# Side-chain replacements in a minibinder against a MarR family regulator

The site on this target, a MarR family DNA-binding transcriptional regulator from Frankiaceae, poses a problem of mixed chemistry. Its helices and connecting loop set hydrophobic side chains among acids and amides, so a binder has to cover greasy surface without stranding polar groups away from water.

Target sequence: MTQEVSATVDRVADRVPQLELGNQLCFALYAASRATTRAYGPELAELGLTYPQYLTMLVLWEASEPLAVGDIGARLHLDSGTLTPLLKRLEDLGLATRSRDRADERRVLIALTGPGRELRARAAEVPLRLFQRYGIDIDTAQKLIRDLTALTESLQAST

Starting minibinder, 86 residues: MSEAERRRKRRLRVLPALLGLVLKLAMVPGLSPETKRAIEESKGYVNPYIKNPDAVDRITDEQYARMKELERILQKAADEAEAAAQ

Folding the sequences together gives this model.
Amino acid sequence: MTQEVSATVDRVADRVPQLELGNQLCFALYAASRATTRAYGPELAELGLTYPQYLTMLVLWEASEPLAVGDIGARLHLDSGTLTPLLKRLEDLGLATRSRDRADERRVLIALTGPGRELRARAAEVPLRLFQRYGIDIDTAQKLIRDLTALTESLQAST
Amino acid sequence: MSEAERRRKRRLRVLPALLGLVLKLAMVPGLSPETKRAIEESKGYVNPYIKNPDAVDRITDEQYARMKELERILQKAADEAEAAAQ
């Protein structure tokens, strides 16, 4: 009796629960991000966009005037080294143009082309169709948005 | 295009807008009670469609008119929040 209880306790003591993959907050975030990107694949293929390009277009579609590369990067949490190839590709697709800011030639401004603005209408239903694939209700989505935004801000403040 | 098809298309344009506005306002503090009620009512129109796209066919003309009013209310709140953040 006592020996059998001791052996059971010894097996439990060999586990390190804090190192199990299923207990990792970072893995939950990683897995959700990958699943989201994959779910967007079919919708974005119809638009001719990759997922990072789609996010960039979302920022550009909100803007009433050309945006500096740095402002786009701040919105997307991307540095210029990551963002520059994305913007170059959007320019190659004819969706955006790059130019120097007349007031400060060190700054590069990004503007939508006519085709880039027109693509917005084709993209307008994508968020609702993708939302249906999440399989969660709006209350859950609102809570996720608030919690994930707070986490991102907390991590950025500690750097 | 039939009148039924035109009615369906109009409703399908409002539903994504309501969803987008409800999600945008999730991060806005200090929303008025009117705006909070409009958010909750808008979820009542969008959630059934999320579960079953054919729910759009059951939206009455009176409900559609209300959805358009909700869109105006939420858009105004979103515009005010965006202006205050500058």

Every structure and every effect on binding described here comes from computational prediction, and none has been measured.

1. Leu23→Met alters a residue in the binder's first helix that rests against the target's Phe131, Ala141 and Ile145. The variant is predicted to gain affinity and becomes the working design. Met23 keeps Phe131 and exchanges its other partners for Gln142, while binder Met27 leaves Ile145 and binder Lys43 loses its hydrogen bond to Gln142. The flexible, unbranched chain may fit well enough to outweigh those losses.

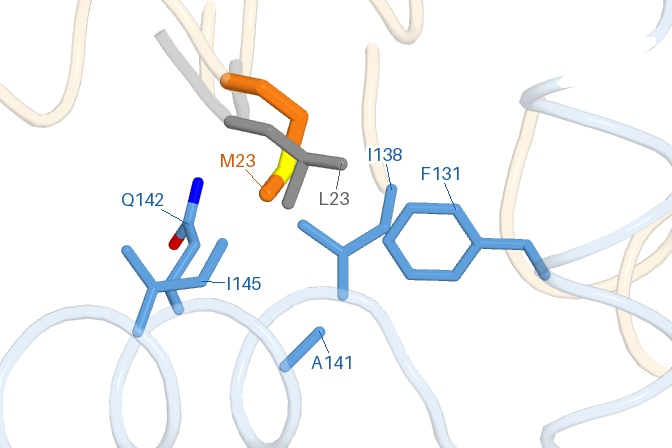
Leu23→Met, with the old side chain gray, the new one orange, and target Phe131, Ile138, Ala141, Gln142 and Ile145 blue. These views use one predicted model apiece and draw its polar contacts as dashes; the text goes by what most predictions agree on, which may be fewer bonds.

2. Lys43→Phe, in the second helix, replaces a lysine that lies against target Ile138 and forms a salt bridge with Asp139. The complex is expected to form far less readily, so Lys43 stays. The binder cannot be placed reliably enough to read new contacts. Plausibly, a rigid, uncharged ring is a poor neighbor for the acid that lysine paired with.

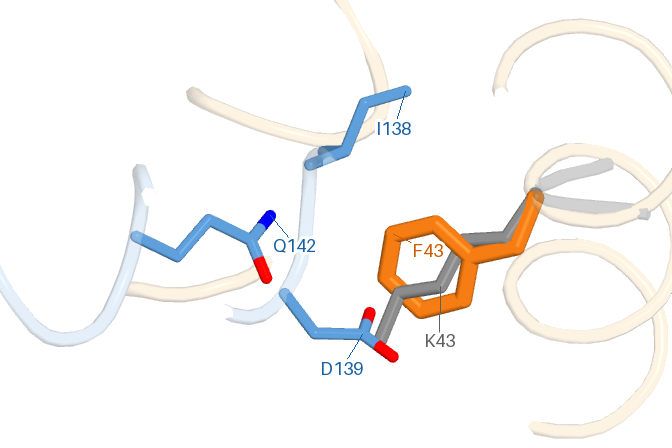
Lys43→Phe beside target Ile138, Asp139 and Gln142.

3. Tyr49→Val removes a second-helix ring that touches target Leu128 and Gln132, at a position whose backbone hydrogen-bonds to Gln132. Incorporating it boosts predicted affinity, and it is carried forward. Val49 retains only the backbone bond, but Gln132 now meets binder Pro53, and the backbone of binder Val22 bonds to target Gln142. The smaller side chain perhaps lets the two proteins settle together more comfortably.

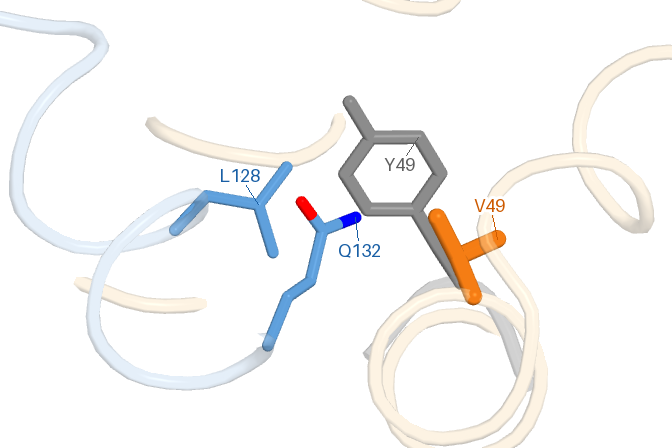
Tyr49→Val with target Leu128 and Gln132.

4. Gln63→Glu adds a negative charge in the fourth helix, where the glutamine has no lasting contact with the target. With this swap, the modelled binder ends up binding much like the working design, which keeps Gln63. The glutamate finds no partner either, probably because it is too distant to matter.

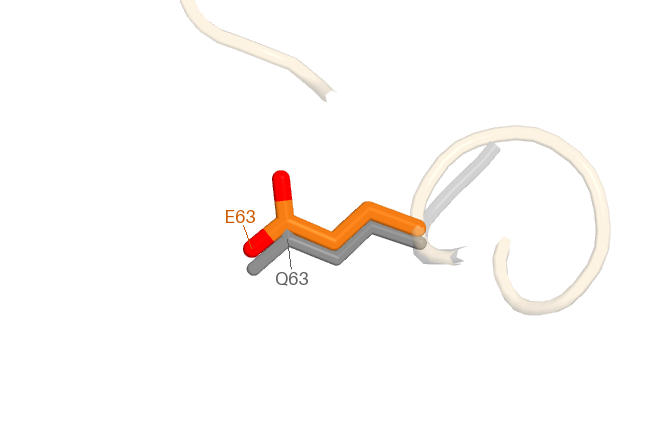
Gln63→Glu, with no target residue near enough to draw.

5. Pro53→Val changes the third-helix residue that leans on target Gln132. This variant loses affinity in the prediction and is set aside. Valine only grazes Gln132, and binder Asn47 loses touch with target Asp137. Proline's ring may supply a shape or a backbone restraint that valine cannot reproduce.

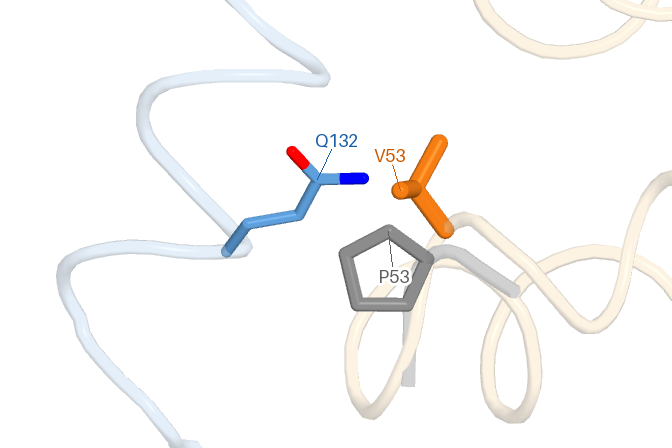
Pro53→Val next to target Gln132.

6. Asn47→Trp replaces a second-helix amide that sits against target Asp137 and Ile138 and hydrogen-bonds to the Ile138 backbone. The computed complex forms less readily, so Asn47 remains. Tryptophan touches both residues but lacks the bond. Binder Met23 picks up target Ala141, and binder Met27 picks up Ile145 and Thr149, yet this extra packing apparently cannot make up for the lost polar interaction.

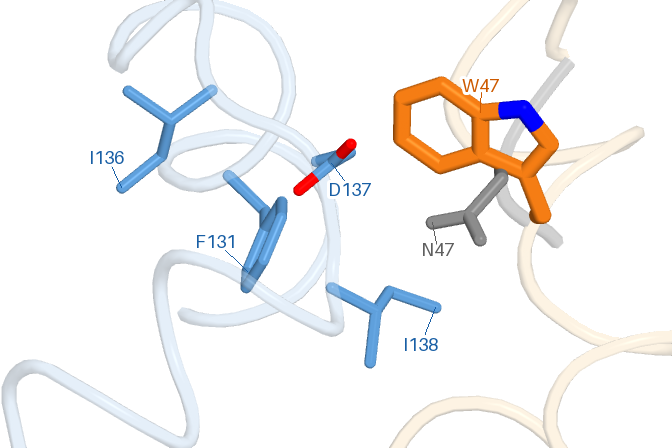
Asn47→Trp among target Phe131, Ile136, Asp137 and Ile138.

7. Met23→Ile puts a branched side chain where methionine meets target Phe131 and Gln142. Incorporating it is predicted to reduce affinity, and Met23 is retained. Ile23 keeps Phe131 but trades Gln142 for Ile145; binder Met27 gains target Arg146, and binder Asn47 loses Asp137. Leucine and isoleucine both contact Ile145 instead of Gln142, which suggests that methionine's advantage lies in its reach and flexibility.

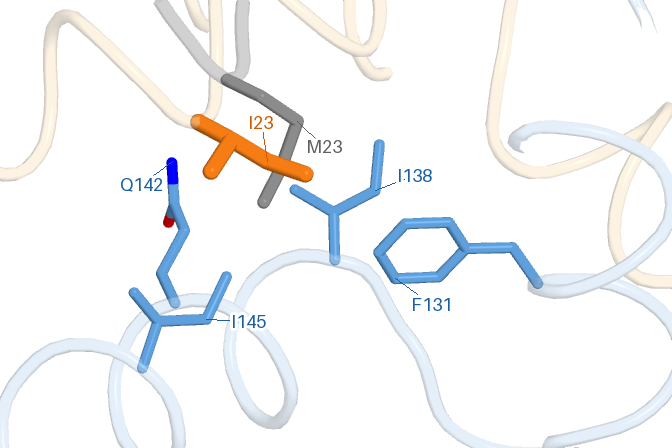
Met23→Ile with target Phe131, Ile138, Gln142 and Ile145.

8. Val46→Trp enlarges a second-helix residue that abuts target Ile138. Swap it in and the binder is expected to end up far weaker, so the working design keeps valine. No trustworthy arrangement of the complex emerges. The likeliest explanation is that an indole cannot fit the space that valine occupies.

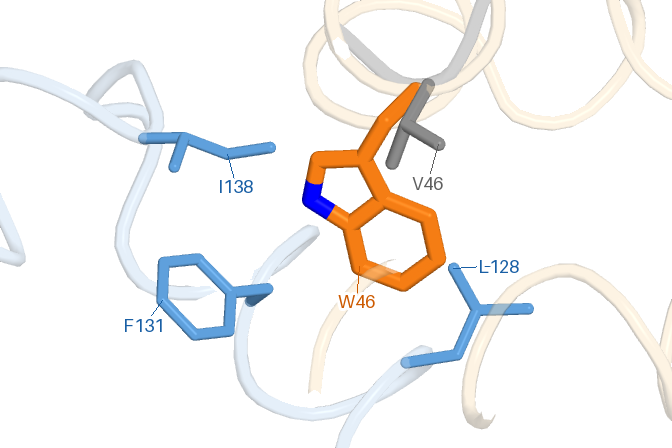
Val46→Trp near target Leu128, Phe131 and Ile138.

9. Lys24→Gln removes a first-helix charge that has no regular partner on the target. The variant roughly keeps the predicted affinity of the working design and is not adopted. Gln24 also stays out of the interface, which probably explains the indifference. Binder Leu19 gains contact with target Pro127, without evident benefit.

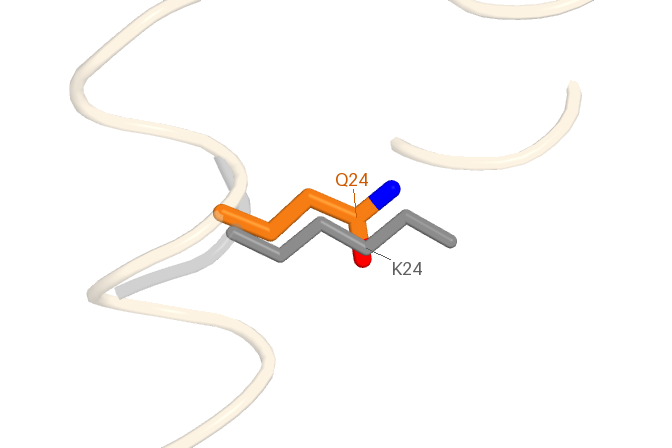
Lys24→Gln, with no target residue within drawing distance.

10. Pro16→Asn places an amide in the first helix, where proline touches target Glu125 and Leu128. The complex is predicted to form more readily, and Asn16 joins the working design. It preserves both contacts and adds a hydrogen bond to the Leu128 backbone, a likely source of the gain. The surroundings shift too: binder Leu15 reaches Leu128, binder Leu19 reaches Pro127, and binder Ile50 leaves Ile138. Binder Glu40 is also no longer close to target Asp139, which may ease repulsion.

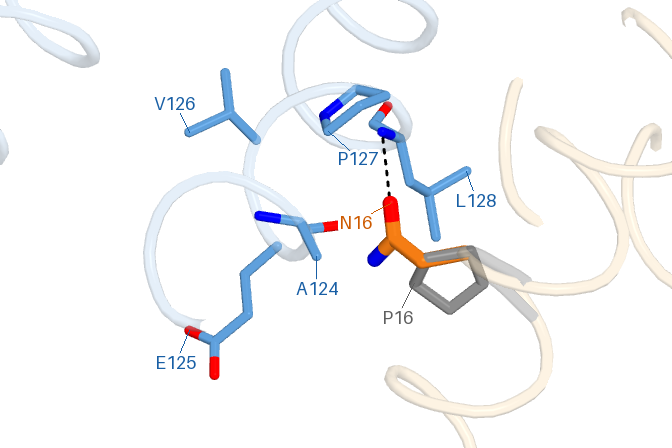
Pro16→Asn alongside target Ala124, Glu125, Val126, Pro127 and Leu128.

11. Ile50→Gln brings a polar group to the second helix, where isoleucine lies on target Phe131. Incorporating it sharply reduces computed affinity, and Ile50 stays. Glutamine hydrogen-bonds to the backbones of target Phe131 and Ile136 and touches Phe131, Gln132 and Gly135, while binder Met23 comes off Phe131. The new bonds probably fail to repay the cost of dehydrating the amide and disturbing the hydrophobic cover on that ring.

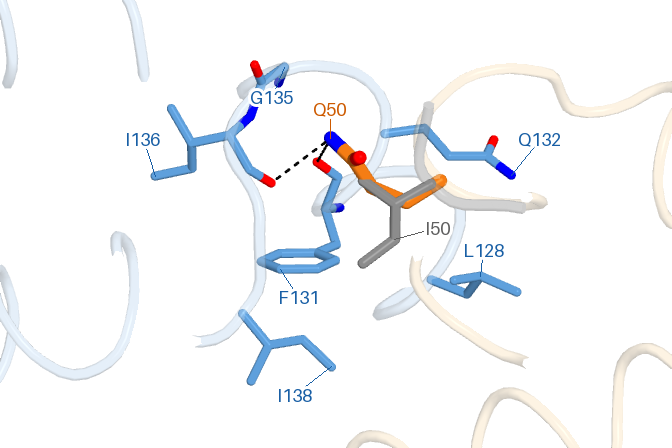
Ile50→Gln with target Leu128, Phe131, Gln132, Gly135, Ile136 and Ile138.

12. Leu19→Met changes a first-helix residue nestled among target Pro127, Leu128, Phe131 and Ile138. With methionine swapped in, the model gives a weaker binder, so leucine is kept. Met19 holds the other partners but loses Ile138, while binder Met23 gains Ala141. Leucine's forked end seems to fill this hollow better than a linear chain does.

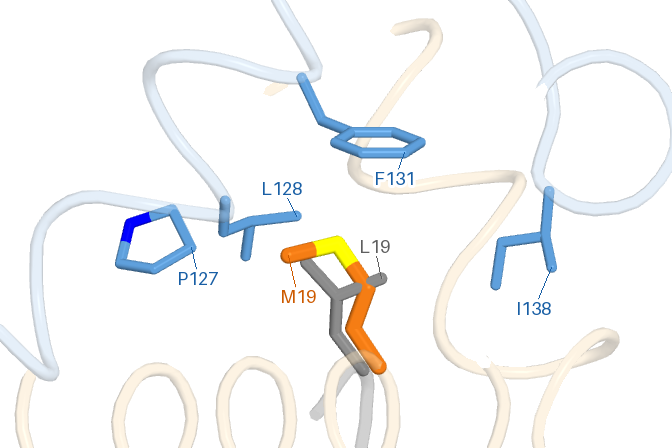
Leu19→Met amid target Pro127, Leu128, Phe131 and Ile138.

13. Asn16→Val puts a hydrocarbon in place of the amide that touches target Glu125 and Leu128 and bonds to the Leu128 backbone. The variant is expected to lose affinity and is dropped. Valine keeps the packing without the hydrogen bond; binder Leu15 leaves Leu128, and binder Ile50 regains Ile138. Proline and valine both lack this bond and both trail asparagine, strengthening the case that it matters.

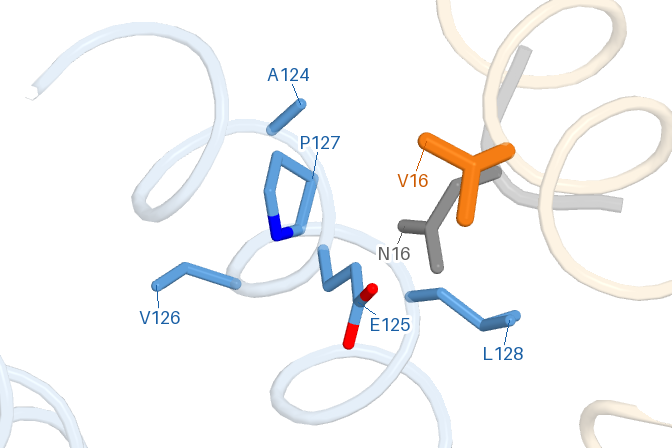
Asn16→Val alongside target Ala124, Glu125, Val126, Pro127 and Leu128.

14. Asn47→Trp is now tried with Asn16 present, while Asn47 still touches target Asp137 and Ile138 and bonds to the latter's backbone. The modelled complex forms far less readily, and the working design is unchanged. Tryptophan spreads across Ile136, Asp137 and Ile138, binder Met23 adds Ala141 and Ile145, and binder Met27 adds Arg146. The missing hydrogen bond is again a likely cause, although the contacts do not explain why the penalty is larger here.

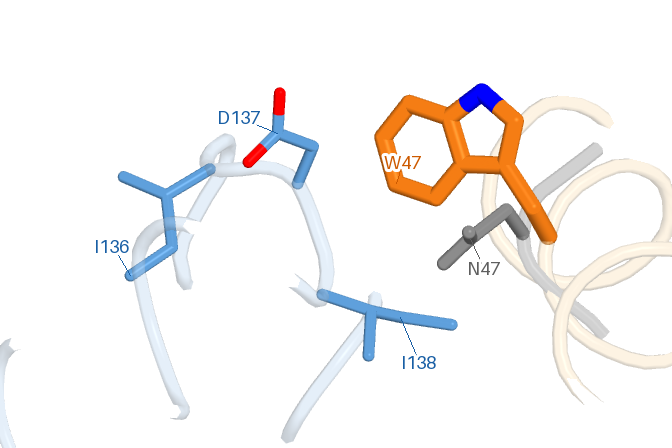
Asn47→Trp beside target Ile136, Asp137 and Ile138.

15. Gly30→Asn adds a side chain at a binder loop position that makes no persistent target contact. Incorporating it leaves predicted affinity about the same, and Gly30 is retained. Asn30 does not engage the target either, and the loop presumably accommodates both residues.

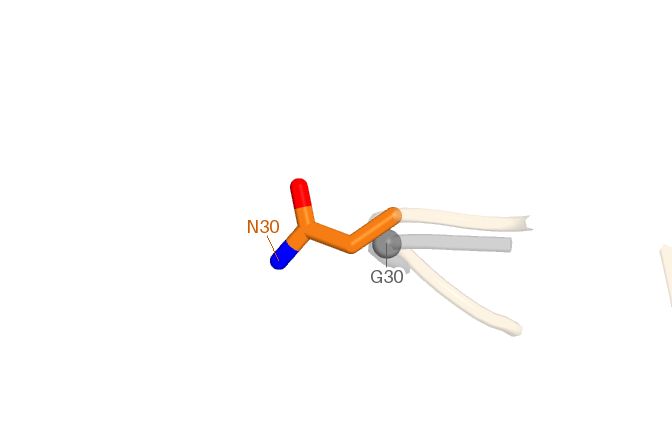
Gly30→Asn, with no target residue close enough to show.

16. Leu19→Phe sets an aromatic ring where leucine contacts target Pro127, Leu128, Phe131 and Ile138. The swap is predicted to leave a weaker binder, so Leu19 stays. Phenylalanine keeps all these partners, and binder Ile50 gains Leu128 and Ile138, but binder Leu15 loses Leu128 and binder Met23 loses Phe131. The ring may displace its neighbors. Taken with the methionine variant, this suggests that shape matters here as well as hydrophobicity.

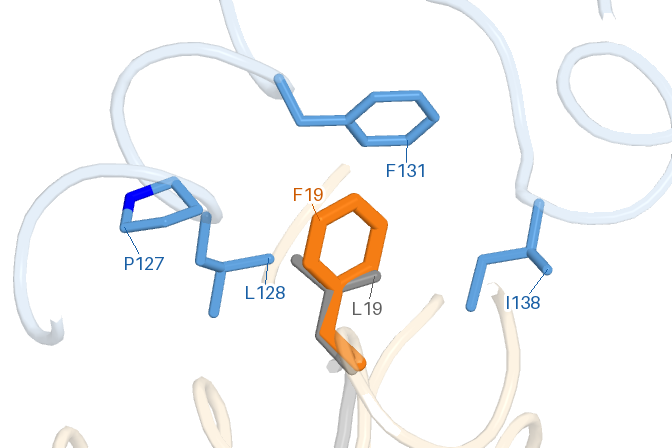
Leu19→Phe amid target Pro127, Leu128, Phe131 and Ile138.

The best design overall carries Leu23→Met, Tyr49→Val and Pro16→Asn. It is predicted to bind far better than the start, with a confidently modelled interface.

Final sequence: MSEAERRRKRRLRVLNALLGLVMKLAMVPGLSPETKRAIEESKGYVNPVIKNPDAVDRITDEQYARMKELERILQKAADEAEAAAQ

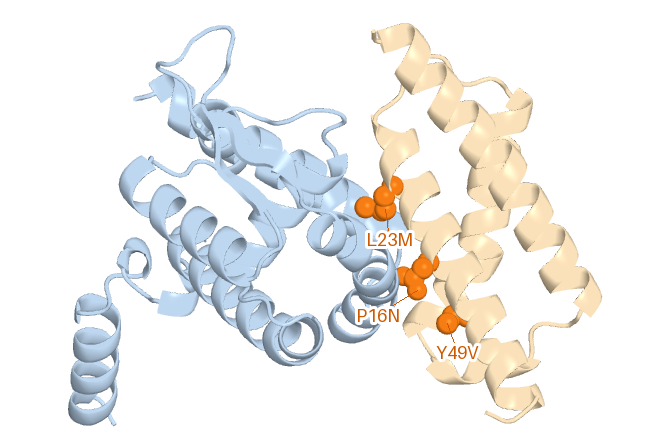
The whole final complex, with the target pale blue, the binder pale orange and side chains that differ from the start as orange spheres.

Against this target, the predictions favor closely fitted aliphatic side chains over its Leu128, Phe131 and Ile138. On the binder, that means a central leucine at 19, a flexible methionine at 23, a compact valine at 46 and a nonpolar isoleucine at 50, with Leu15 and Ala26 adding contact. Near target Gln132, binder position 49 does better with valine than tyrosine, and position 53 with proline than valine.

Around that core, they favor polar residues with specific partners: binder Asn16 and Asn47 bonding to the target backbone at Leu128 and Ile138, respectively, and binder Lys43 pairing with target Asp139. The replacements tried outside the interface, at 24, 30 and 63, make little predicted difference. The choices to avoid are bulky aromatics at 19, 43, 46 and 47, methionine at 19, branched chains at 23, nonpolar residues at 16 and an amide at 50, even where they add contacts.